# Side-chain substitutions in a minibinder against a Clp protease subunit

The target is the ATP-dependent Clp protease proteolytic subunit from Bacteroides fragilis.

Target sequence: MNAMVLDDVIKSQAGYLNPYILEERQLNVTQLDVFSRLMMDRIIFLGTQIDDYTANTLQAQLLYLDSVDPGKDISIYINSPGGSVYAGLGIYDTMQFISSDVATICTGMAASMASVLLVAGAKGKRSALPHSRVMIHQPMGGAQGQASDIEITAREIQKLKKELYTIIADHSGTSFDKVWADSDRDYWMTAQEAKEYGMIDEVLIKK

Starting binder sequence: GLTRDEKKSQIMIAILRRALRAYRRAKADLERLGTPESRAEYERARAQNEYLYAVLLGFAEILKATDELKRQAEKAIRAAQGR

Structure prediction before any mutation:
Amino acid sequence: MNAMVLDDVIKSQAGYLNPYILEERQLNVTQLDVFSRLMMDRIIFLGTQIDDYTANTLQAQLLYLDSVDPGKDISIYINSPGGSVYAGLGIYDTMQFISSDVATICTGMAASMASVLLVAGAKGKRSALPHSRVMIHQPMGGAQGQASDIEITAREIQKLKKELYTIIADHSGTSFDKVWADSDRDYWMTAQEAKEYGMIDEVLIKK
Amino acid sequence: GLTRDEKKSQIMIAILRRALRAYRRAKADLERLGTPESRAEYERARAQNEYLYAVLLGFAEILKATDELKRQAEKAIRAAQGR
Repeated sequence: MNAMVLDDVIKSQAGYLNPYILEERQLNVTQLDVFSRLMMDRIIFLGTQIDDYTANTLQAQLLYLDSVDPGKDISIYINSPGGSVYAGLGIYDTMQFISSDVATICTGMAASMASVLLVAGAKGKRSALPHSRVMIHQPMGGAQGQASDIEITAREIQKLKKELYTIIADHSGTSFDKVWADSDRDYWMTAQEAKEYGMIDEVLIKK
Repeated sequence: GLTRDEKKSQIMIAILRRALRAYRRAKADLERLGTPESRAEYERARAQNEYLYAVLLGFAEILKATDELKRQAEKAIRAAQGR
């Protein structure tokens, strides 16, 4: 797919964008809200539950910033209980695909799928505020229907479990077996415990 | 194969298509249900679509500028090498 195909998609949907509002924003930089201003400094936020909306926003922001200045760090500030594993894996894959290093900073909570995104930051660029919490656990799911339908769902959950634990083990340096054992139930860590586990590189303290 | 810019474009288009589908579904649900929950979902989907199209326009402009710079650099290299 190339820029010409992208232009055709934009034109086909021009009816819901107001071109004068877009032009005004491009000409008047003093009207930026604080989050838009921070994005100009390559700072983006995961501050809510992970769903398709948050994934769409973060993936688009990552791709945009990587294109603006390839190889310059992008920072994701995380305060999230987690959410959809598939939406989160889309963000994860995008973080690994782009050429820019992604720094991840926990500013409250990084639980479940959000902890996977935290640990997936570039080595040496993963951090947390001192009173933050990091939590890992196995993916949740359920199934109803005929025996074959239940088996199909269980097999998929088992694949996701292995994939998520592999990601955590690879990025944290904690063995797969330890991650598997610890994630059997909700495994909560303070910022310092998360550092010792390898989920982050640094606890941010006042110097 | 596809270049990195072409791969990024494909991903961005896929994101946009997902957001458009969510918007269409939320609009249809609001028209059918008319609940505060369906209204909130519609407004969220609408706002995301507006945001993503603004990001997409900026992304497309960057790619056009990048391609032109690449062409100018290649031309300069060939001239320096006597090609």

Every structure and binding effect described here is predicted by computation rather than measured.

## Candidate 1: glutamine 48 to asparagine, alanine 54 to leucine, aspartate 67 to proline

Problem: Binder Gln48 lies against target Tyr53 and Asn56, hydrogen-bonding to Asn56, Thr57 and the Tyr53 backbone. Binder Ala54 and Asp67 make no lasting contact. What do these substitutions do?

Solution: The modelled interaction gets slightly stronger, making this the running best. Asn48 keeps the hydrogen bonds, Leu54 grazes target Ile21, and Pro67 stays clear as the binder repositions. A shorter amide seems to suffice, but no substitution can be credited individually.

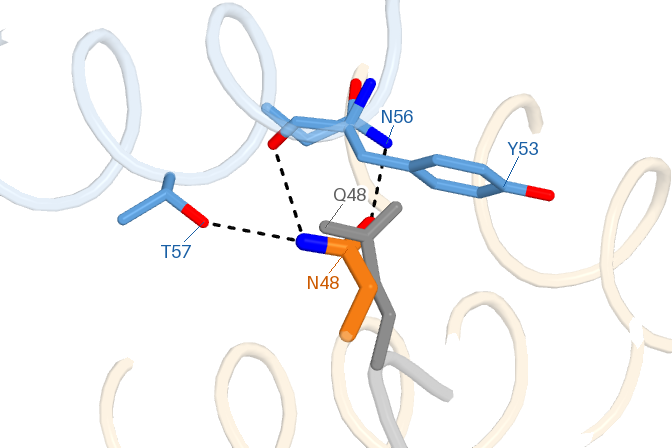
Glutamine 48 (gray, old binder overlaid on the new pose) to asparagine (orange), with target Tyr53, Asn56 and Thr57 (blue). These views use one predicted model apiece and draw its polar contacts as dashes; the text goes by what most predictions agree on, which may be fewer bonds.

## Candidate 2: lysine 7 to isoleucine, leucine 52 to asparagine, phenylalanine 59 to leucine

Problem: Binder Lys7 touches target Phe97, Leu52 meets target Asn56, and Phe59 covers target Leu63, Tyr64 and Ser67. How do their replacements compare?

Solution: They leave the modelled interaction far weaker. Ile7 still reaches Phe97, but Asn52 and Leu59 only skim the target, and binder Ile11 loses Phe97. Reduced hydrophobic packing is a likely cause.

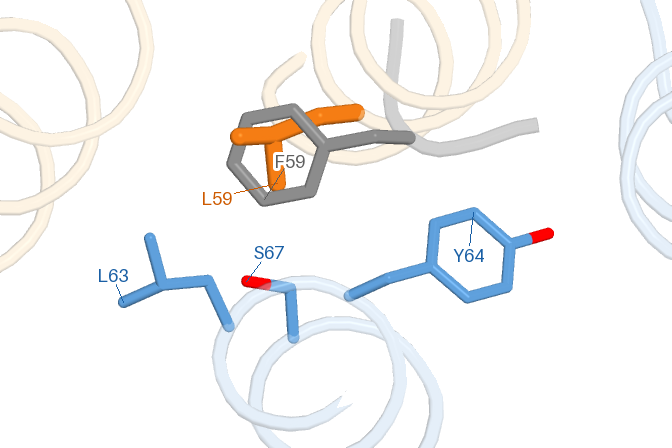
Phenylalanine 59 to leucine, with target Leu63, Tyr64 and Ser67.

## Candidate 3: glutamate 61 to lysine

Problem: Binder Glu61, in the second helix, has no regular target partner. Does reversing its charge matter?

Solution: The modelled interaction is about the same, so the running best stands. Lys61 touches target Val5 and forms a salt bridge with target Asp8, perhaps too exposed to water to add much.

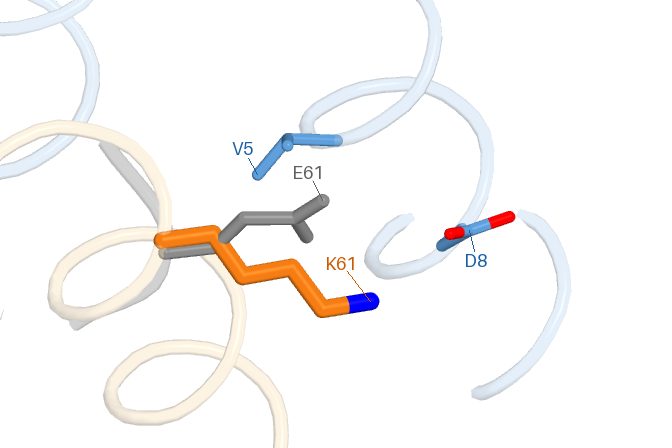
Glutamate 61 to lysine, overlaid, with target Val5 and Asp8.

## Candidate 4: methionine 12 to leucine, glutamate 61 to lysine

Problem: Binder Met12, in the first helix, rests on target Ala60 and Leu63, while Glu61 is unengaged. What happens when both change?

Solution: The modelled interaction gets weaker. Leu12 only brushes those partners, Lys61 touches target Val5, and binder Val55 and Phe59 lose target Tyr64. Since Lys61 alone is neutral, suspicion falls on the shorter, branched leucine.

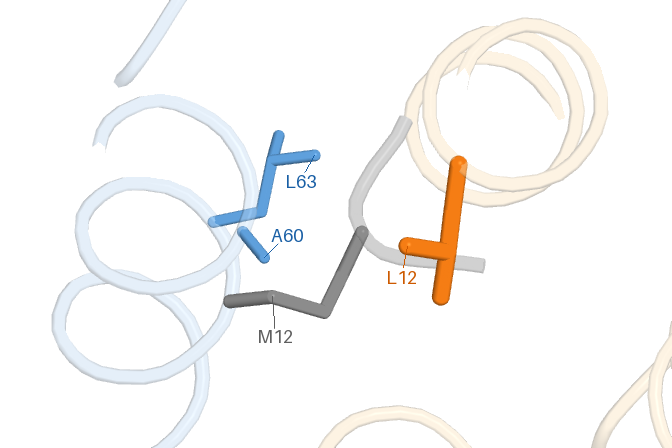
Methionine 12 to leucine, with target Ala60 and Leu63.

## Candidate 5: glutamate 50 to serine, tyrosine 51 to leucine, leucine 57 to phenylalanine

Problem: Binder Tyr51 contacts target Thr57 and hydrogen-bonds to target Gln61. Glu50 grazes target Tyr16 and Leu17, and Leu57 grazes target Leu6. How does this combination fare?

Solution: A far weaker modelled interaction results. Leu51 keeps Thr57 but loses Gln61, Ser50 makes only glancing contact, and Phe57 meets target Ile10. Binder Val55 and Phe59 also leave target Tyr64, so polar and hydrophobic losses may both contribute.

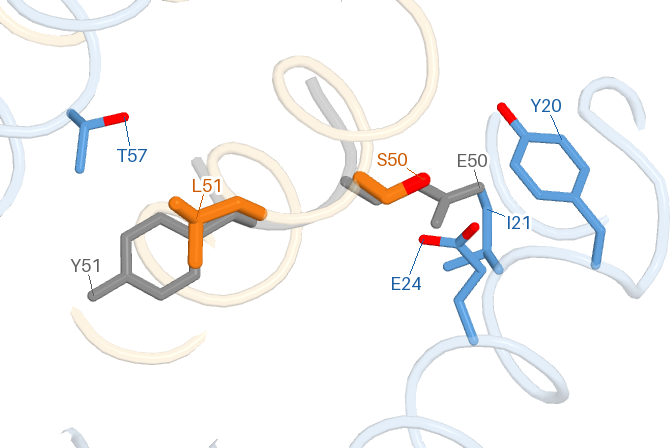
Tyrosine 51 to leucine and glutamate 50 to serine, overlaid, with target Tyr20, Ile21, Glu24 and Thr57.

## Candidate 6: arginine 46 to phenylalanine

Problem: Binder Arg46, in the second helix, makes no consistent contact. What does an aromatic ring do here?

Solution: Little changes in the modelled interaction, and Arg46 stays. Phe46 lies against target Tyr16, but binder Arg18 loses its hydrogen bond to target Gln59, possibly offsetting the gain.

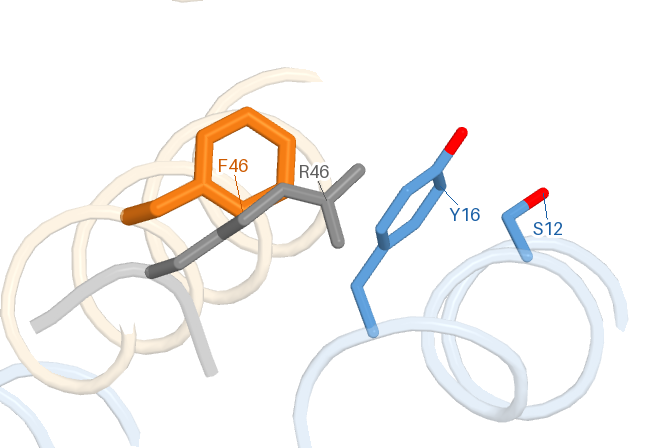
Arginine 46 to phenylalanine, with target Ser12 and Tyr16.

## Candidate 7: methionine 12 to leucine

Problem: Binder Met12 contacts target Ala60 and Leu63. What does leucine do on its own?

Solution: It weakens the modelled interaction. Leu12 keeps both partners, but the binder moves, separating its Tyr51 from target Thr57 and its Phe59 from target Tyr64. Flexible methionine may seat this version of the binder better.

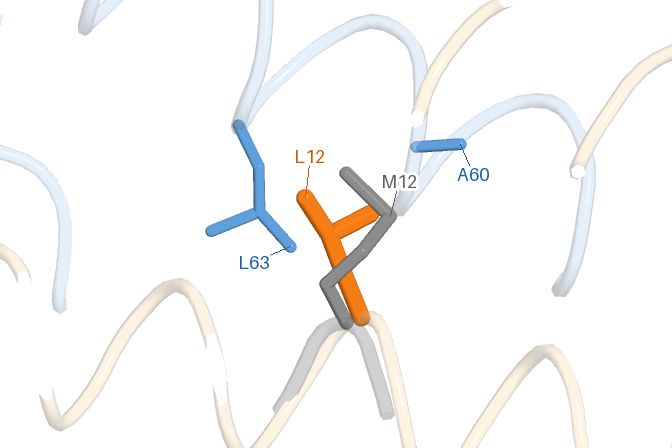
Methionine 12 to leucine, overlaid, with target Ala60 and Leu63.

## Candidate 8: lysine 8 to tyrosine

Problem: Binder Lys8, in the first helix, lies along target Leu63 and Phe97, with a salt bridge to target Asp66 and a hydrogen bond to target Ser67. How does tyrosine compare?

Solution: The modelled interaction becomes far weaker. Tyr8 retains the packing and hydrogen-bonds to Asp66, but the salt bridge and Ser67 bond disappear, and binder Arg4 loses its bond to the Phe97 backbone. A bulky, neutral ring probably cannot replace a flexible positive charge here.

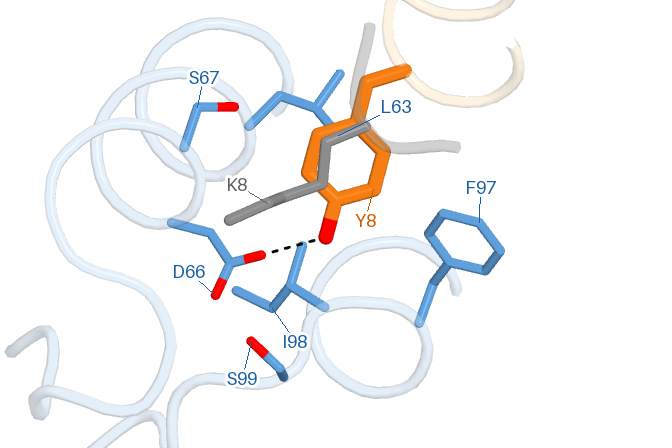
Lysine 8 to tyrosine, with target Leu63, Asp66, Ser67 and Phe97.

## Candidate 9: tyrosine 53 to phenylalanine, glutamine 72 to glutamate

Problem: The binder's own Tyr53 touches target Val9, while its Gln72 has no stable partner. What follows from replacing them?

Solution: The modelled interaction holds level, and neither substitution is kept. Neither new residue engages the target, though binder Leu54 picks up target Asp8 and Val9. The tyrosine's contact appears dispensable.

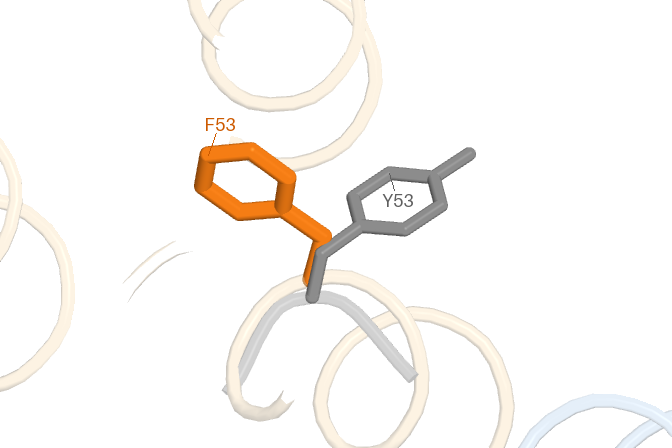
Binder tyrosine 53 to phenylalanine, overlaid, with no target residue close enough to draw.

## Candidate 10: glutamate 61 to lysine, leucine 63 to glycine

Problem: Binder Glu61 is unengaged, and binder Leu63, in the following loop, grazes target Ser67. What does this pair of substitutions do?

Solution: The modelled interaction gets stronger, and both enter the running best. Neither holds a target contact, but the binder resettles, bringing its Arg18 onto target Asp52 and its Ala22 onto target Tyr53. Lys61 alone is neutral, so glycine probably matters, alone or with lysine, perhaps by letting the loop turn more easily.

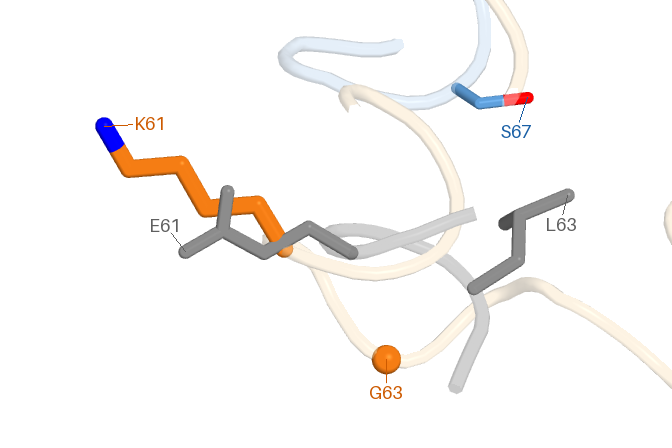
Leucine 63 to glycine and glutamate 61 to lysine, with target Ser67.

## Candidate 11: isoleucine 11 to tryptophan, isoleucine 15 to histidine, alanine 47 to tyrosine

Problem: Binder Ile11 sits against target Leu63 and Phe97, and Ile15 against target Asn56 and Gln59. Ala47 lacks a regular partner. What is the effect of introducing rings?

Solution: The modelled interaction is far weaker. The binder cannot be placed reliably, so its new contacts are unknown. Crowding at the isoleucine sites is plausible but unproven.

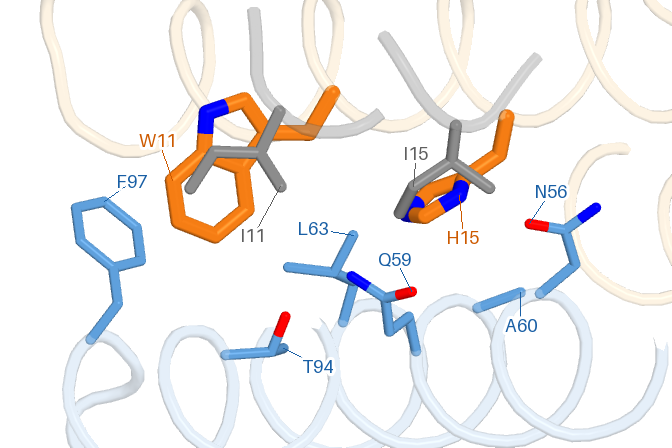
Isoleucine 11 to tryptophan and isoleucine 15 to histidine, with target Asn56, Gln59, Leu63 and Phe97.

## Candidate 12: arginine 4 to methionine

Problem: Binder Arg4, early in the first helix, hydrogen-bonds to the backbone of target Phe97. How does a nonpolar side chain fare?

Solution: The modelled interaction is essentially unchanged, and Arg4 remains. Met4 rests against target Phe97 and Ile98, which may compensate for the missing hydrogen bond.

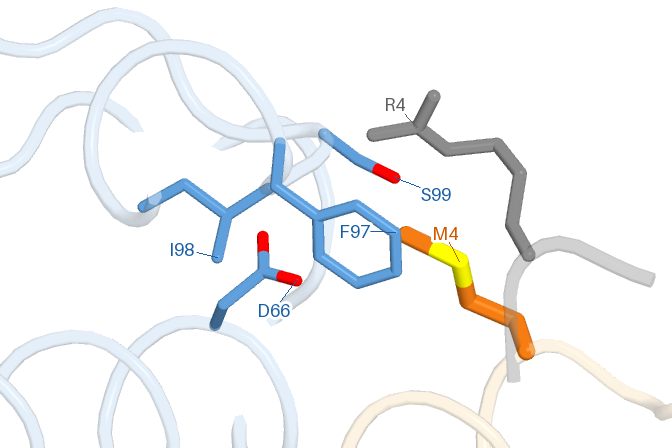
Arginine 4 to methionine, with target Asp66, Phe97, Ile98 and Ser99.

## Candidate 13: alanine 76 to asparagine

Problem: Binder Ala76, in the third helix, lies away from the target. Does a polar amide make a difference?

Solution: The modelled interaction strengthens, and Asn76 joins the running best. It makes no lasting contact, but binder Lys64 gains a hydrogen bond to the backbone of target Ser67. The effect is presumably indirect, through the binder's altered placement.

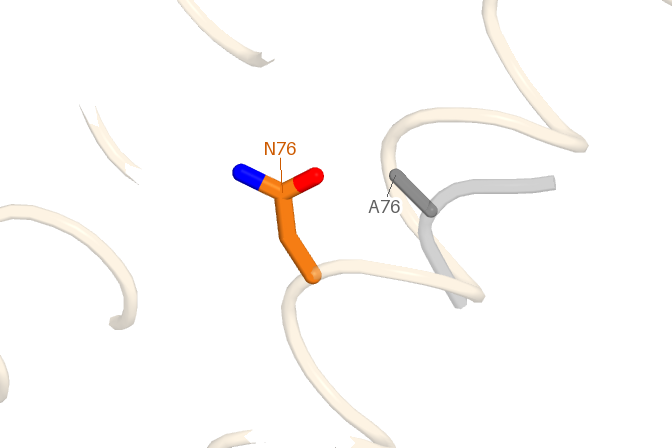
Alanine 76 to asparagine, with no target residue close enough to draw.

## Candidate 14: methionine 12 to leucine

Problem: In the present running best, binder Met12 still touches target Ala60 and Leu63. How does leucine fare in this setting?

Solution: This time the modelled interaction stays about level, and Met12 is retained. Leu12 keeps only Ala60, and binder Val55 loses target Tyr64. The contacts do not explain this tolerance, and leucine's cost seems to depend on the surrounding design.

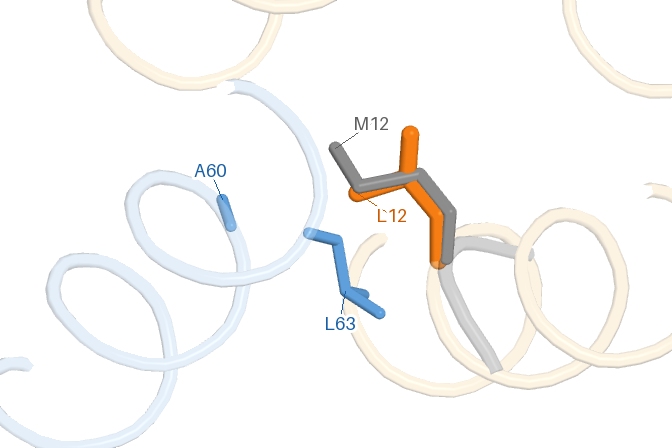
Methionine 12 to leucine, with target Ala60 and Leu63.

## Candidate 15: phenylalanine 59 to methionine

Problem: Binder Phe59, late in the second helix, covers target Leu63, Tyr64 and Ser67. What happens without its ring?

Solution: There is no appreciable change in the modelled interaction, so Phe59 stays. Met59 loses Leu63 but holds Tyr64 and Ser67, suggesting that a long hydrophobic chain can do much of the ring's work.

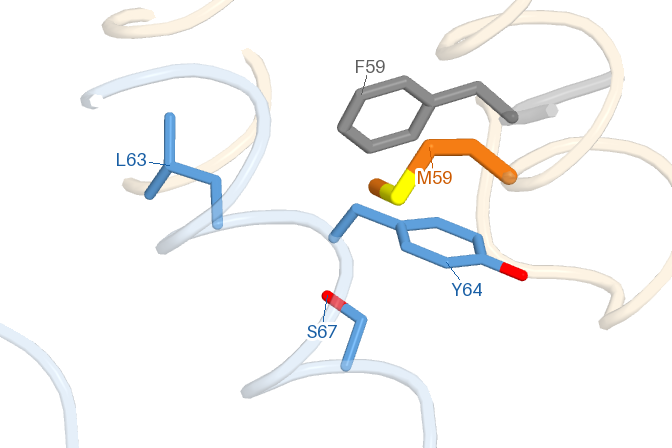
Phenylalanine 59 to methionine, with target Leu63, Tyr64 and Ser67.

## Candidate 16: leucine 56 to valine

Problem: Binder Leu56, in the second helix, has no persistent target contact in the running best. What does a smaller side chain do?

Solution: A stronger modelled interaction makes this the running best. Val56 is likewise unengaged, so contacts offer no explanation. Its shape may adjust the binder's internal packing and hence its position on the target.

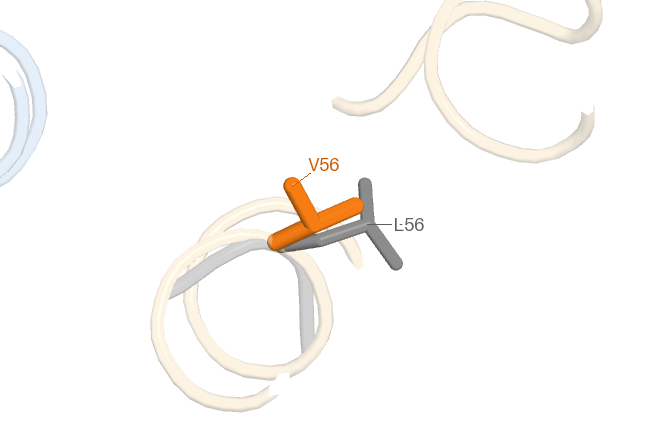
Leucine 56 to valine, with no target residue close enough to draw.

## Candidate 17: tyrosine 51 to threonine

Problem: Binder Tyr51 leans on target Thr57 and Gln61, hydrogen-bonding to the latter. How does a smaller hydroxyl-bearing residue compare?

Solution: The modelled interaction is much the same, and Tyr51 stays. Thr51 meets target Ile10 instead, while binder Val55 gains target Phe35. The new packing may balance the lost bond.

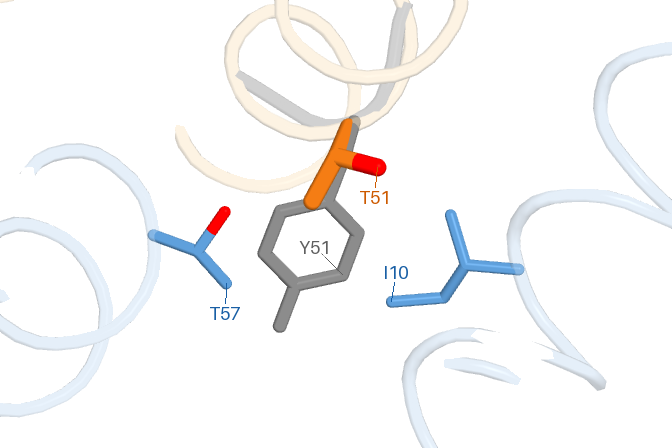
Tyrosine 51 to threonine, overlaid, with target Ile10 and Thr57.

## Candidate 18: arginine 18 to leucine, asparagine 48 to tryptophan, valine 55 to phenylalanine

Problem: Binder Arg18 touches target Asp52 and hydrogen-bonds to target Asn56 and Gln59. Asn48 bonds to the target's Asn56, Thr57 and Tyr53 backbone, and Val55 meets target Ala60 and Tyr64. What does added hydrophobic surface do?

Solution: The modelled interaction gets far weaker. Leu18 only skims Asn56. Trp48 spreads over Asp52, Tyr53 and Asn56 but bonds only to Thr57, while Phe55 adds target Met39 and Gln61. The extra packing probably cannot repay the lost hydrogen bonds, though no substitution is tested alone.

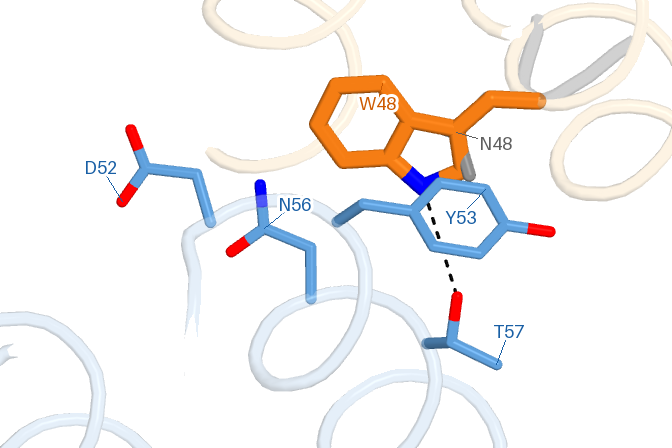
Asparagine 48 to tryptophan, overlaid, with target Asp52, Tyr53, Asn56 and Thr57.

## The overall best design

Candidate 16 ranks highest, with a confidently predicted interface and a far stronger modelled interaction than the start. It carries Asn48, Leu54, Val56, Lys61, Gly63, Pro67 and Asn76.

Final binder sequence: GLTRDEKKSQIMIAILRRALRAYRRAKADLERLGTPESRAEYERARANNEYLYLVVLGFAKIGKATPELKRQAEKNIRAAQGR

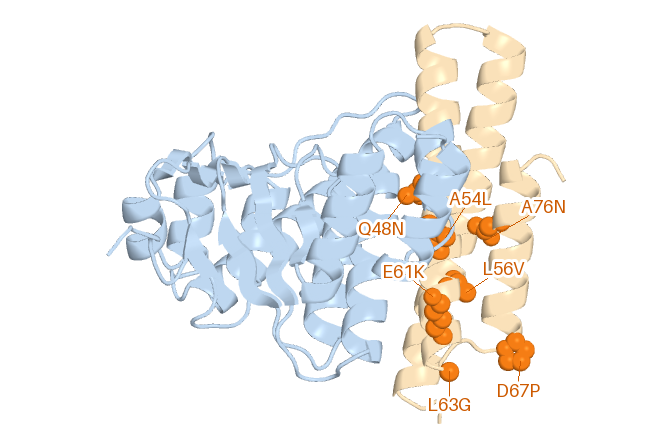
The final complex, with the target pale blue, the binder pale orange and side chains that differ from the start as orange spheres.

## What this target wants from a binder

The predictions favor hydrophobic side chains at binder positions 11, 12, 55 and 59, covering target Ala60, Leu63, Tyr64 and Phe97. Methionine is more dependable than leucine at 12, while phenylalanine or methionine serves at 59.

Around that patch, they favor matched polar groups: binder Lys8 beside target Asp66 and Ser67, Arg18 beside target Asn56 and Gln59, and an amide at 48 beside target Tyr53, Asn56 and Thr57. Binder positions 4 and 51 tolerate some change, and positions without direct contact, such as 56 and 76, can strengthen predicted binding.

The predictions argue against tyrosine at binder position 8. With less certainty about individual residues, they also disfavor combinations that put rings at 11 and 15, thin the second helix's hydrophobic packing, or trade the hydrogen bonds at 18 and 48 for nonpolar bulk.